Designing a Nanobody Against an Anti-Sigma Factor Antagonist

A glutamine, perched on a tiny loop between helical threonines, marks a mostly helical site on the target, an anti-sigma factor antagonist from Chloroflexota. Every structure and binding effect here, however believable, is computed rather than measured.

The target sequence is: MEHTTRQSDQVTVVELSGEIDVSCAPQLKDLLLGLLDEGKNQLLVDLGNVSFMDSTALGIFANAFKRAQRAGGDIKFANPREELRRVFSITQTDKIFSIFDSVDEGLSSFQ

The binder starts as this nanobody: EVQLVESGGGVVQPGGSLRLSCVASRITISNNAMAWYRQTPGNQRDWLATIITEDFKFYADSVKGRFTVSRDNAKNTVYLQMNSLRPEDTALYYCRDYRYDYWGQGTLVTVSS

The predicted pose of the binder on its target:
């Protein structure tokens, strides 16, 4: 798993690429919790270059999501490929997470 | 073979309670997203509850406040505590593992006077 981050106003855009599975779980956890530790509690996760994601990644996102919300922020997702859309749909996590078709739409949702 | 085995179903009066268990074998479910569904004859399986972590659980509106999903990692088991049962809760109840997409065979709950 590779990642980059950039700031767009108060929103931190986290671009992930590759496969997100149990092997990268510590890396993903450290990335998200590190941003939250820095006070960056408005996160937009760009999934456009993610080819695979399993349910272990959902646990990491869920923990980070709860922490961001406790701090008055949010974690949102953008640009998922069809396979990742299916993961959110099957698990019903699309009822909890905000998922946008594009990064621009995701950024606009934070205002 | 991977198996999810539901148990704890039975006949109960309206207002009663039951606790369902789902024991997994040949897979470890401690980090998997798990869910409970139910099915009545002639209908699709309805989603009821998902547990991702002990601190991240969510429910269908029809059962919110009455049902609680939980997990015991040491026993490799997911539970569904069902309170304030109603006749419309009568169904075959299934657990589901989302990582490997396995289903159990189901356990029957009948709520009737």

Numbering runs sequentially along each chain, without an antibody scheme. Of the binder's recognition loops, CDR2 and CDR3 make most of the starting interface, while framework Trp47 rests on that glutamine, target Gln92. Each candidate is built from and compared with the template, the best design so far.

Problem: Binder Phe58 in CDR2 lies against target Gln92, Thr93 and Ile96. In CDR3, Tyr98 touches target Ile90 and Thr91, hydrogen-bonding to the former's backbone, while Asp101 has no lasting contact. What do Phe58Trp, Tyr98Trp and Asp101Ser do?

Solution: They are predicted to weaken binding, and no reliable pose emerges. The larger rings may fit poorly.

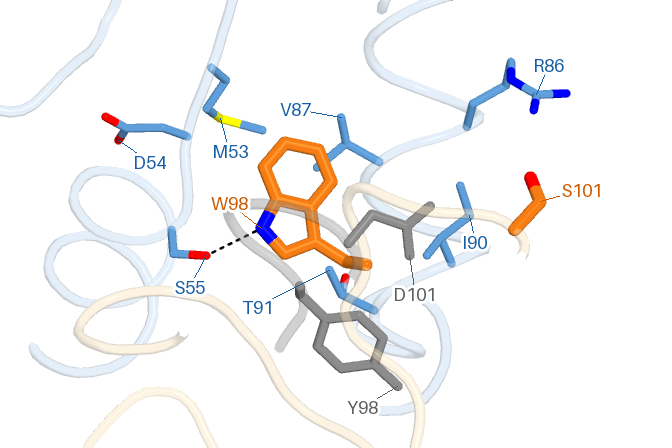
Tyr98Trp and Asp101Ser near target Arg86, Ile90 and Thr91, with old side chains gray, new ones orange and target residues blue. In every panel, a dashed line is a polar contact in that particular model; the text counts only contacts that most of the models share.

Problem: In CDR3, binder Arg96 grazes target Ile90, and Asp101 has no regular partner. How do Arg96His and Asp101Gln fare?

Solution: This candidate comes out behind in the prediction, its placement uncertain. The sparse original contacts do not explain why.

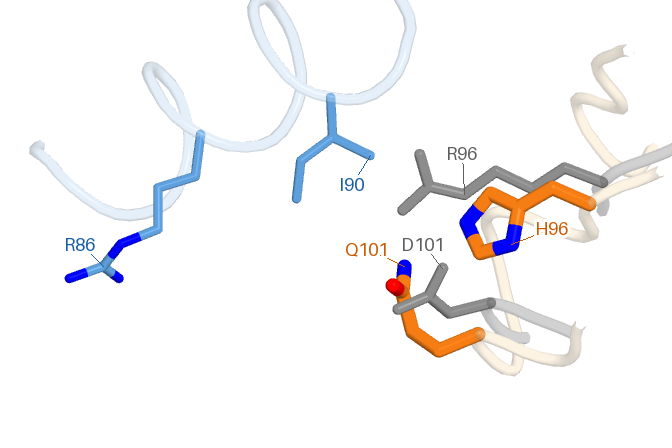
Arg96His and Asp101Gln beside target Arg86 and Ile90.

Problem: Binder Ile52 in CDR2 touches target Leu58 and Thr93, while binder Tyr98 covers target Ile90 and Thr91. What follows from shrinking both, with Ile52Val and Tyr98Gly?

Solution: A predicted gain makes this the template. Val52 touches target Leu58 and Ser55, with a backbone hydrogen bond to the latter, while Gly98 only skims the surface. Binder Ala33 and Thr50 now pack against target Thr91, and binder Arg96 against target Ile90. Less bulk may let these neighbors settle closer.

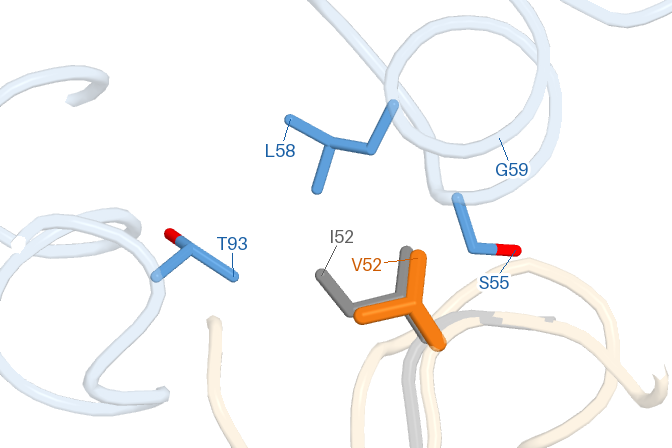
Ile52Val near target Ser55 and Leu58, with the old binder overlaid on the new pose.

Problem: Binder Ala33 in CDR1 and Thr50 in CDR2 both touch target Thr91, and Thr50 hydrogen-bonds to its backbone. What about Ala33Ser with Thr50Val?

Solution: The predicted loss is large, with no dependable pose. Valine resembles threonine in shape but lacks its hydroxyl, so losing that hydrogen bond is a plausible cause.

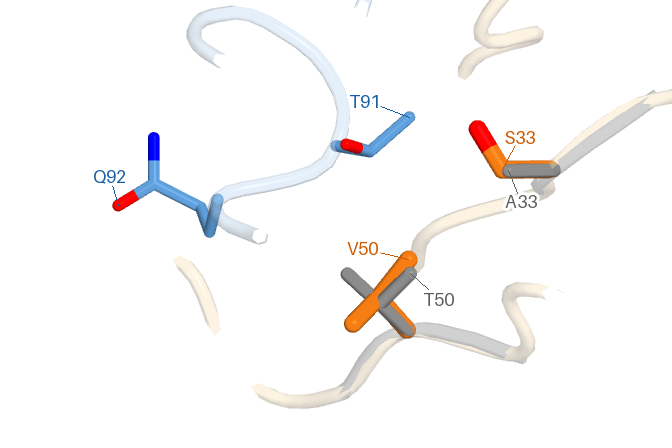
Ala33Ser and Thr50Val, overlaid on the earlier pose, near target Thr91 and Gln92.

Problem: Binder Gly98 skims target Val87, Ile90 and Thr91, and binder Arg99 leans on target Phe52. How does CDR3 take the aromatic pair Gly98Phe and Arg99Tyr?

Solution: The candidate is expected to be a weaker binder. Its pose is unresolved, but adjacent rings might crowd the loop.

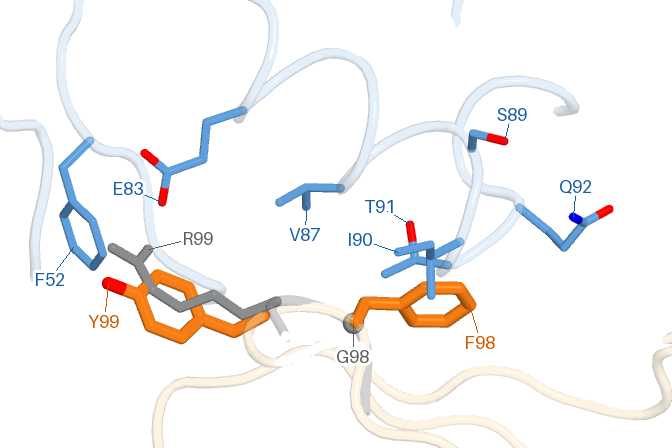
Gly98Phe and Arg99Tyr, overlaid on the earlier pose, near target Phe52 and Ile90.

Problem: Binder Lys57 in CDR2 makes no lasting contact, and Arg99 still meets target Phe52. What happens with Lys57Phe and Arg99Lys?

Solution: They are predicted to stabilize the complex, and both enter the template. Lys99 forms a salt bridge with target Asp54, while Phe57 finds no steady partner. Binder Asn32 and Ala33 gain hydrogen bonds to target Ser55, and binder Asp55 gains one to target Lys66. Binder Val52 leaves target Ser55, and binder Thr50 loses its packing against target Thr91. The charge pairing probably helps, though neither mutation is tested alone.

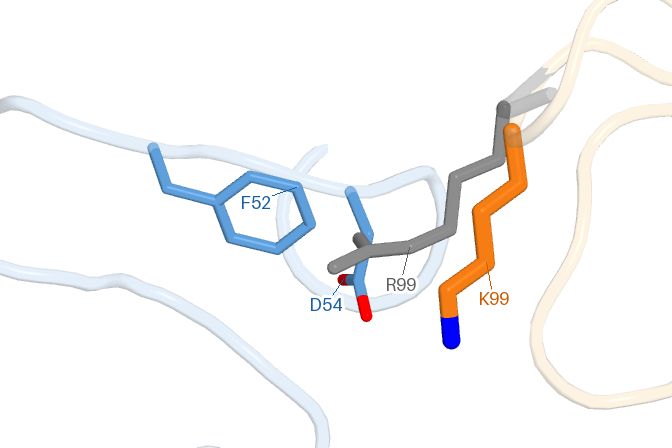
Arg99Lys near target Phe52 and Asp54, with the old binder overlaid on the new pose.

Problem: Binder Val52 touches target Leu58. Binder Asp101 now forms a salt bridge with target Arg86 and rests on target Ile90. Where do Val52Ala and Asp101Met lead?

Solution: They are predicted to destabilize the complex greatly, leaving no trustworthy pose. Methionine cannot keep the salt bridge, and alanine may be too short to reach the leucine.

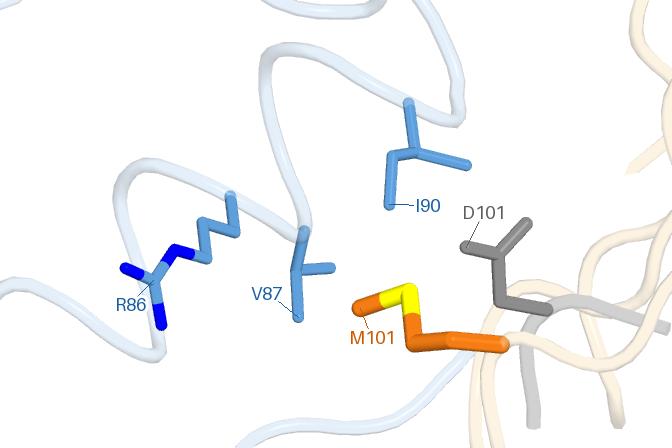
Asp101Met beside target Arg86, Val87 and Ile90.

Problem: Binder Phe58 sits against target Gln92, Thr93 and Ile96, and binder Asp101 pairs with target Arg86. What if Phe58Tyr accompanies Asp101Met?

Solution: This pair falls far behind in the prediction and cannot be placed reliably. Sharing Asp101Met with the previous candidate casts suspicion on the lost charge, although the added hydroxyl could also matter.

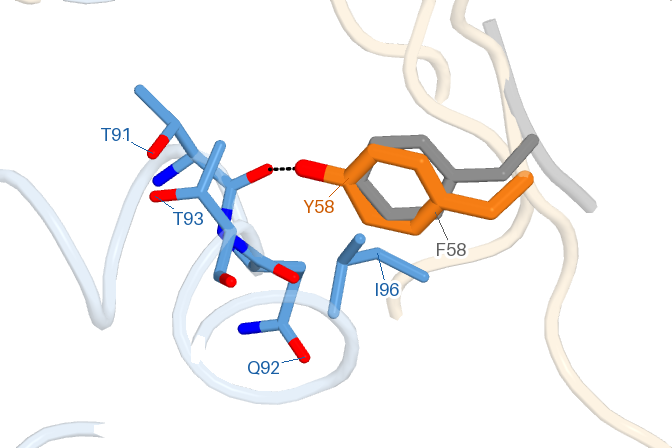
Phe58Tyr beside target Gln92, Thr93 and Ile96.

Problem: Binder Asn31 in CDR1 makes backbone hydrogen bonds with target Ser55 and Thr56. Binder Phe56 in CDR2 nestles among target Ala62, Lys66, Ile96 and Phe97. How do Asn31Gln and Phe56Leu perform?

Solution: Binding is predicted to weaken sharply, with no clear pose. Leucine may fill this largely nonpolar patch less well than a flat ring, and the longer glutamine may disturb CDR1.

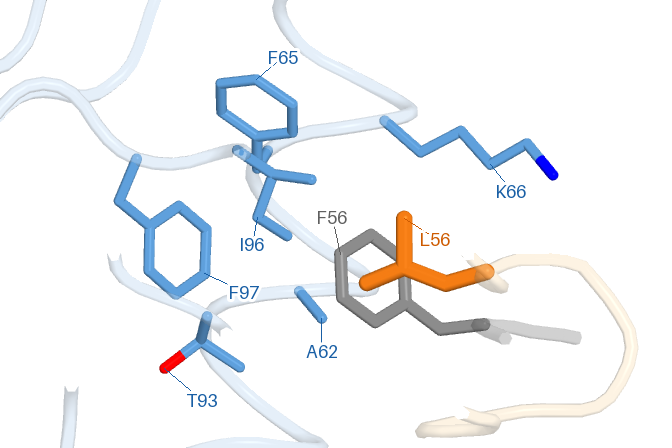
Phe56Leu among target Ala62, Phe65, Ile96 and Phe97.

Problem: Binder Phe58 contacts target Gln92, Thr93 and Ile96, while binder Lys99 pairs with target Asp54. What comes of Phe58Gln and Lys99Ser?

Solution: The result is a large predicted loss and an uncertain placement. Giving up nonpolar packing and a salt bridge together may leave too little in return.

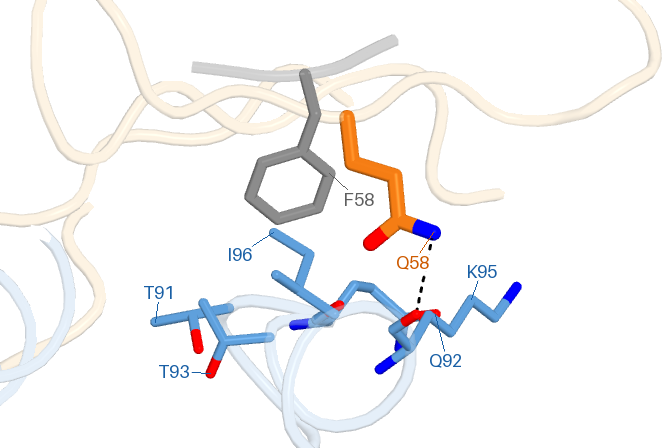
Phe58Gln near target Gln92, Thr93 and Ile96.

Problem: Binder Ala33 touches target Thr91 and makes a backbone hydrogen bond to target Ser55, and binder Lys99 holds its salt bridge. What do the branched, nonpolar Ala33Ile and Lys99Val bring?

Solution: They are predicted to strengthen binding, and the template takes both. Ile33 spans target Ser55, Leu58 and Thr91, and Val99 meets target Phe52. Binder Ser30 and Asn31 gain backbone hydrogen bonds to target Ser55, while binder Asn32 and Asp55 each lose a hydrogen bond. Nonpolar packing may repay the lost salt bridge.

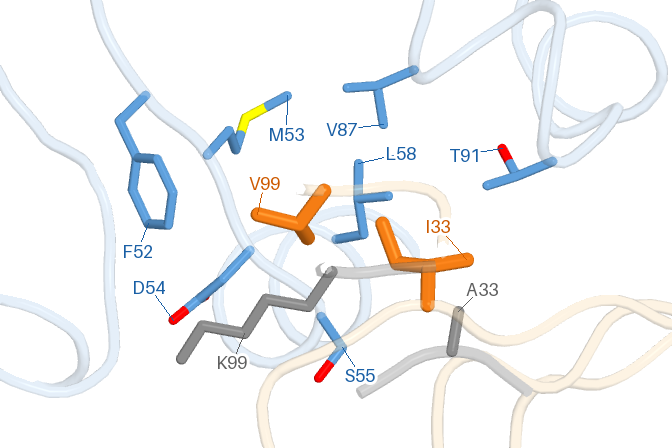
Ala33Ile and Lys99Val near target Phe52, Ser55, Leu58 and Thr91.

Problem: Binder Ile33 spans target Ser55, Leu58 and Thr91, while binder Gly98 hardly reaches target Ile90. What happens on restoring the starting residues with Ile33Ala and Gly98Tyr?

Solution: A much weaker binder is expected. The pose shifts, with Tyr98 against target Ile90 and Thr91 but Ala33 lacking steady contact. Binder Ser30, Asn31 and Asn32 lose backbone hydrogen bonds to target Ser55, which may outweigh CDR2's added contacts with target Phe65 and Lys66.

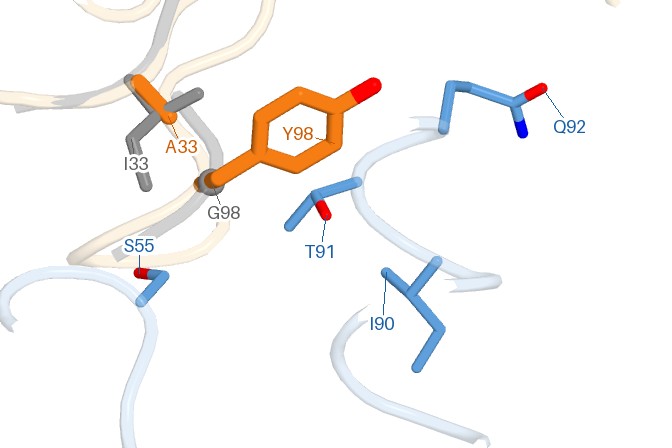
Ile33Ala and Gly98Tyr near target Ser55, Ile90 and Thr91, with the old binder overlaid on the new pose.

Problem: Binder Asp55 in CDR2 brushes target Lys66, and binder Asp101 rests on target Ile90. What is the effect of neutralizing both with Asp55Ser and Asp101Thr?

Solution: The pair is predicted to destabilize the complex severely, and no pose is convincing. The acids may complement target Lys66 and Arg86, though neither forms a salt bridge in this template.

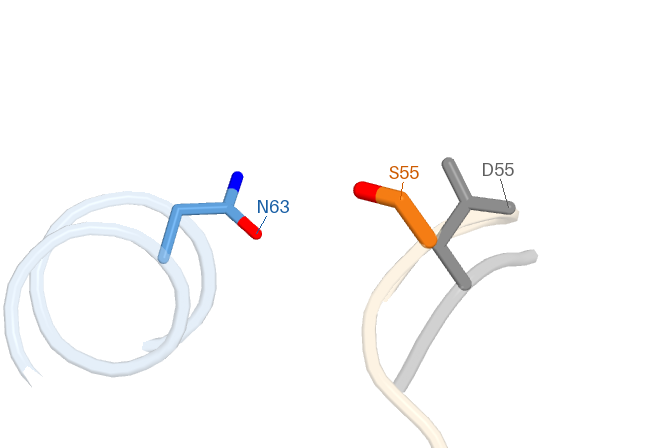
Asp55Ser near target Asn63.

Problem: Binder Ile33 still spans target Ser55, Leu58 and Thr91, binder Phe58 meets target Gln92, Thr93 and Ile96, and binder Gly98 grazes target Ile90. How do Ile33Ala, Phe58Thr and Gly98Tyr fare together?

Solution: They come out ahead in the prediction and form the new template. In a shifted pose, Thr58 touches target Gln92 and Ile96, Tyr98 hydrogen-bonds to the backbone of target Ile90, and Ala33 makes a backbone hydrogen bond to target Ser55 as its CDR1 neighbors lose theirs. Binder Phe56 adds target Phe65 and Thr93, and binder Asp55 hydrogen-bonds to target Lys66. Only Phe58Thr separates this from the unfavorable Ile33Ala and Gly98Tyr pair, so it makes the difference in this setting, perhaps by giving the other rings room to settle.

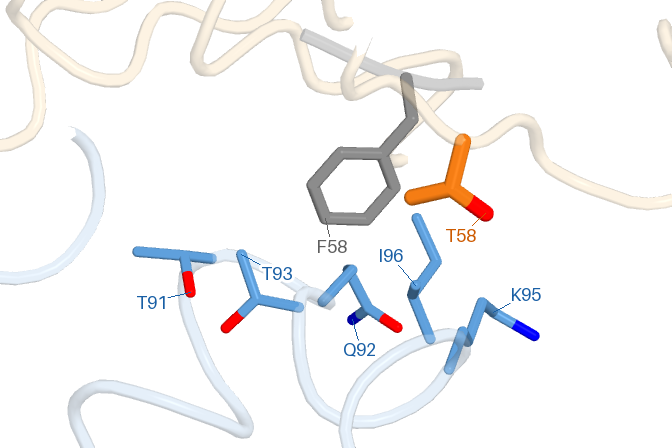
Phe58Thr beside target Gln92, Thr93 and Ile96.

Problem: Binder Asp55 has a backbone hydrogen bond to target Lys66, and binder Phe56 contacts target Ala62, Phe65, Thr93, Ile96 and Phe97. What do Asp55Glu and Phe56Leu change?

Solution: They bring a large predicted loss. Glu55 touches target Lys66 without the hydrogen bond, and Leu56 misses target Thr93 and Phe97, suggesting an underfilled patch. Binder Thr50 also loses its packing against target Thr91.

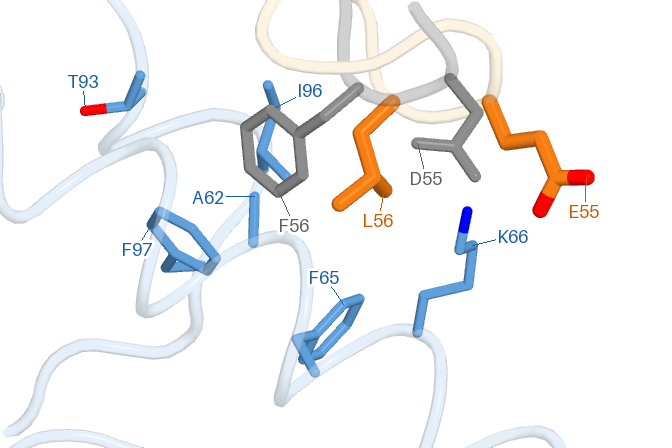
Asp55Glu and Phe56Leu near target Phe65, Lys66 and Phe97.

Problem: Binder Ala33 hydrogen-bonds through its backbone to target Ser55, and binder Phe56 fills the patch around target Phe65. What about Ala33Lys with Phe56Leu?

Solution: The candidate lands far behind in the prediction, without a settled pose. Leucine is again suspect, though a long, charged lysine may also fit badly.

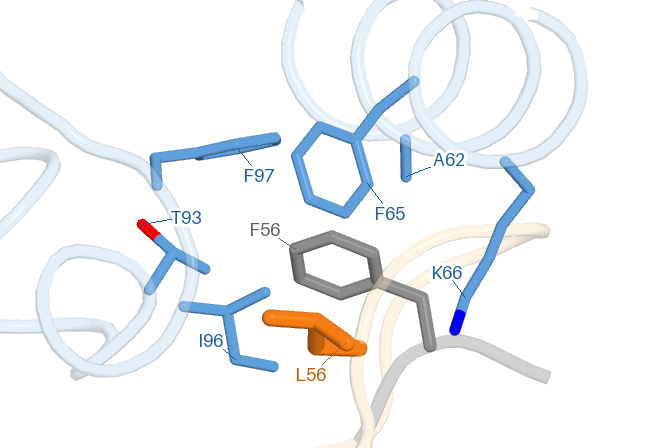
Phe56Leu, overlaid on the earlier pose, among target Ala62, Phe65 and Phe97.

Problem: Binder Ala33 bonds to target Ser55, while binder Thr50 touches target Thr91 and hydrogen-bonds to its backbone. What results from Ala33Val and Thr50Asp?

Solution: Binding is predicted to weaken greatly, and the pose is undetermined. Since an earlier template accepts isoleucine at binder position 33, the likelier culprit is aspartate, which puts a charge where a hydroxyl meets the target backbone.

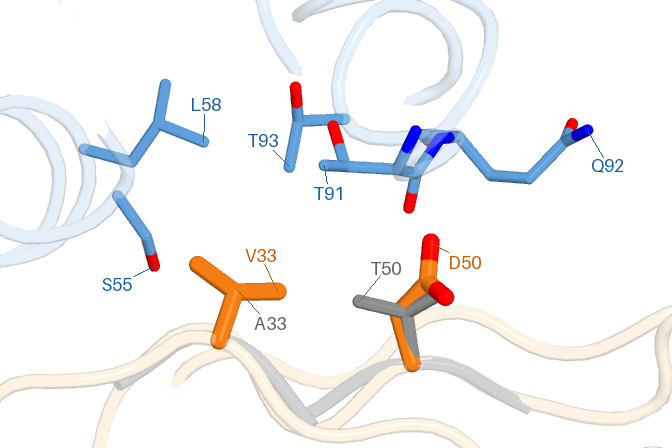
Ala33Val and Thr50Asp, overlaid on the earlier pose, near target Ser55 and Thr91.

The best design overall carries Ile52Val, Lys57Phe, Phe58Thr and Arg99Val, with Ala33 and Tyr98 restored. It is expected to be a much stronger binder than the start, and its interface is modelled with confidence.

Its sequence is: EVQLVESGGGVVQPGGSLRLSCVASRITISNNAMAWYRQTPGNQRDWLATIVTEDFFTYADSVKGRFTVSRDNAKNTVYLQMNSLRPEDTALYYCRDYVYDYWGQGTLVTVSS

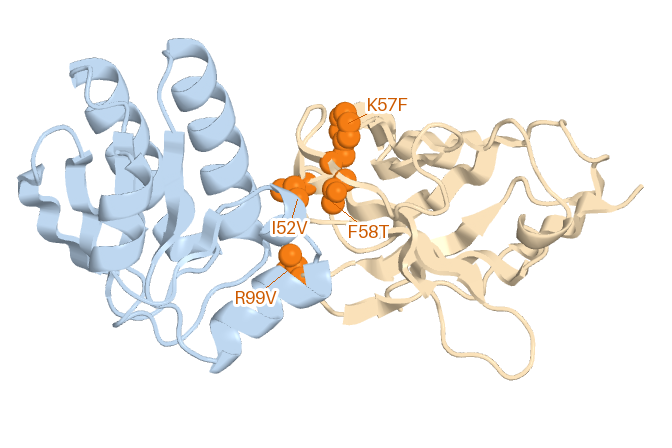
The final complex, with the target pale blue, the binder pale orange and side chains that differ from the start as orange spheres.

Against this target, the predictions favor an interface centered on CDR2. Binder position 56 suits an aromatic ring, set among target Ala62, Phe65, Ile96 and Phe97. Binder position 50 suits a small hydroxyl side chain facing the backbone of target Thr91, and position 52 a branched nonpolar one against target Leu58. Framework Trp47, never varied, covers target Gln92 and Lys95.

Other binder positions work in combination. Ala33 with Tyr98 does best alongside the compact Thr58, whereas Ile33 with Gly98 accommodates Phe58. Position 99 needs no charge, and its valine ends up against target Ser55.

The predictions disfavor candidates that put leucine at binder position 56, put larger rings at 58, or replace Thr50, Asp55 or Asp101. Each of those mutations comes paired with another, so they are patterns to avoid rather than isolated causes.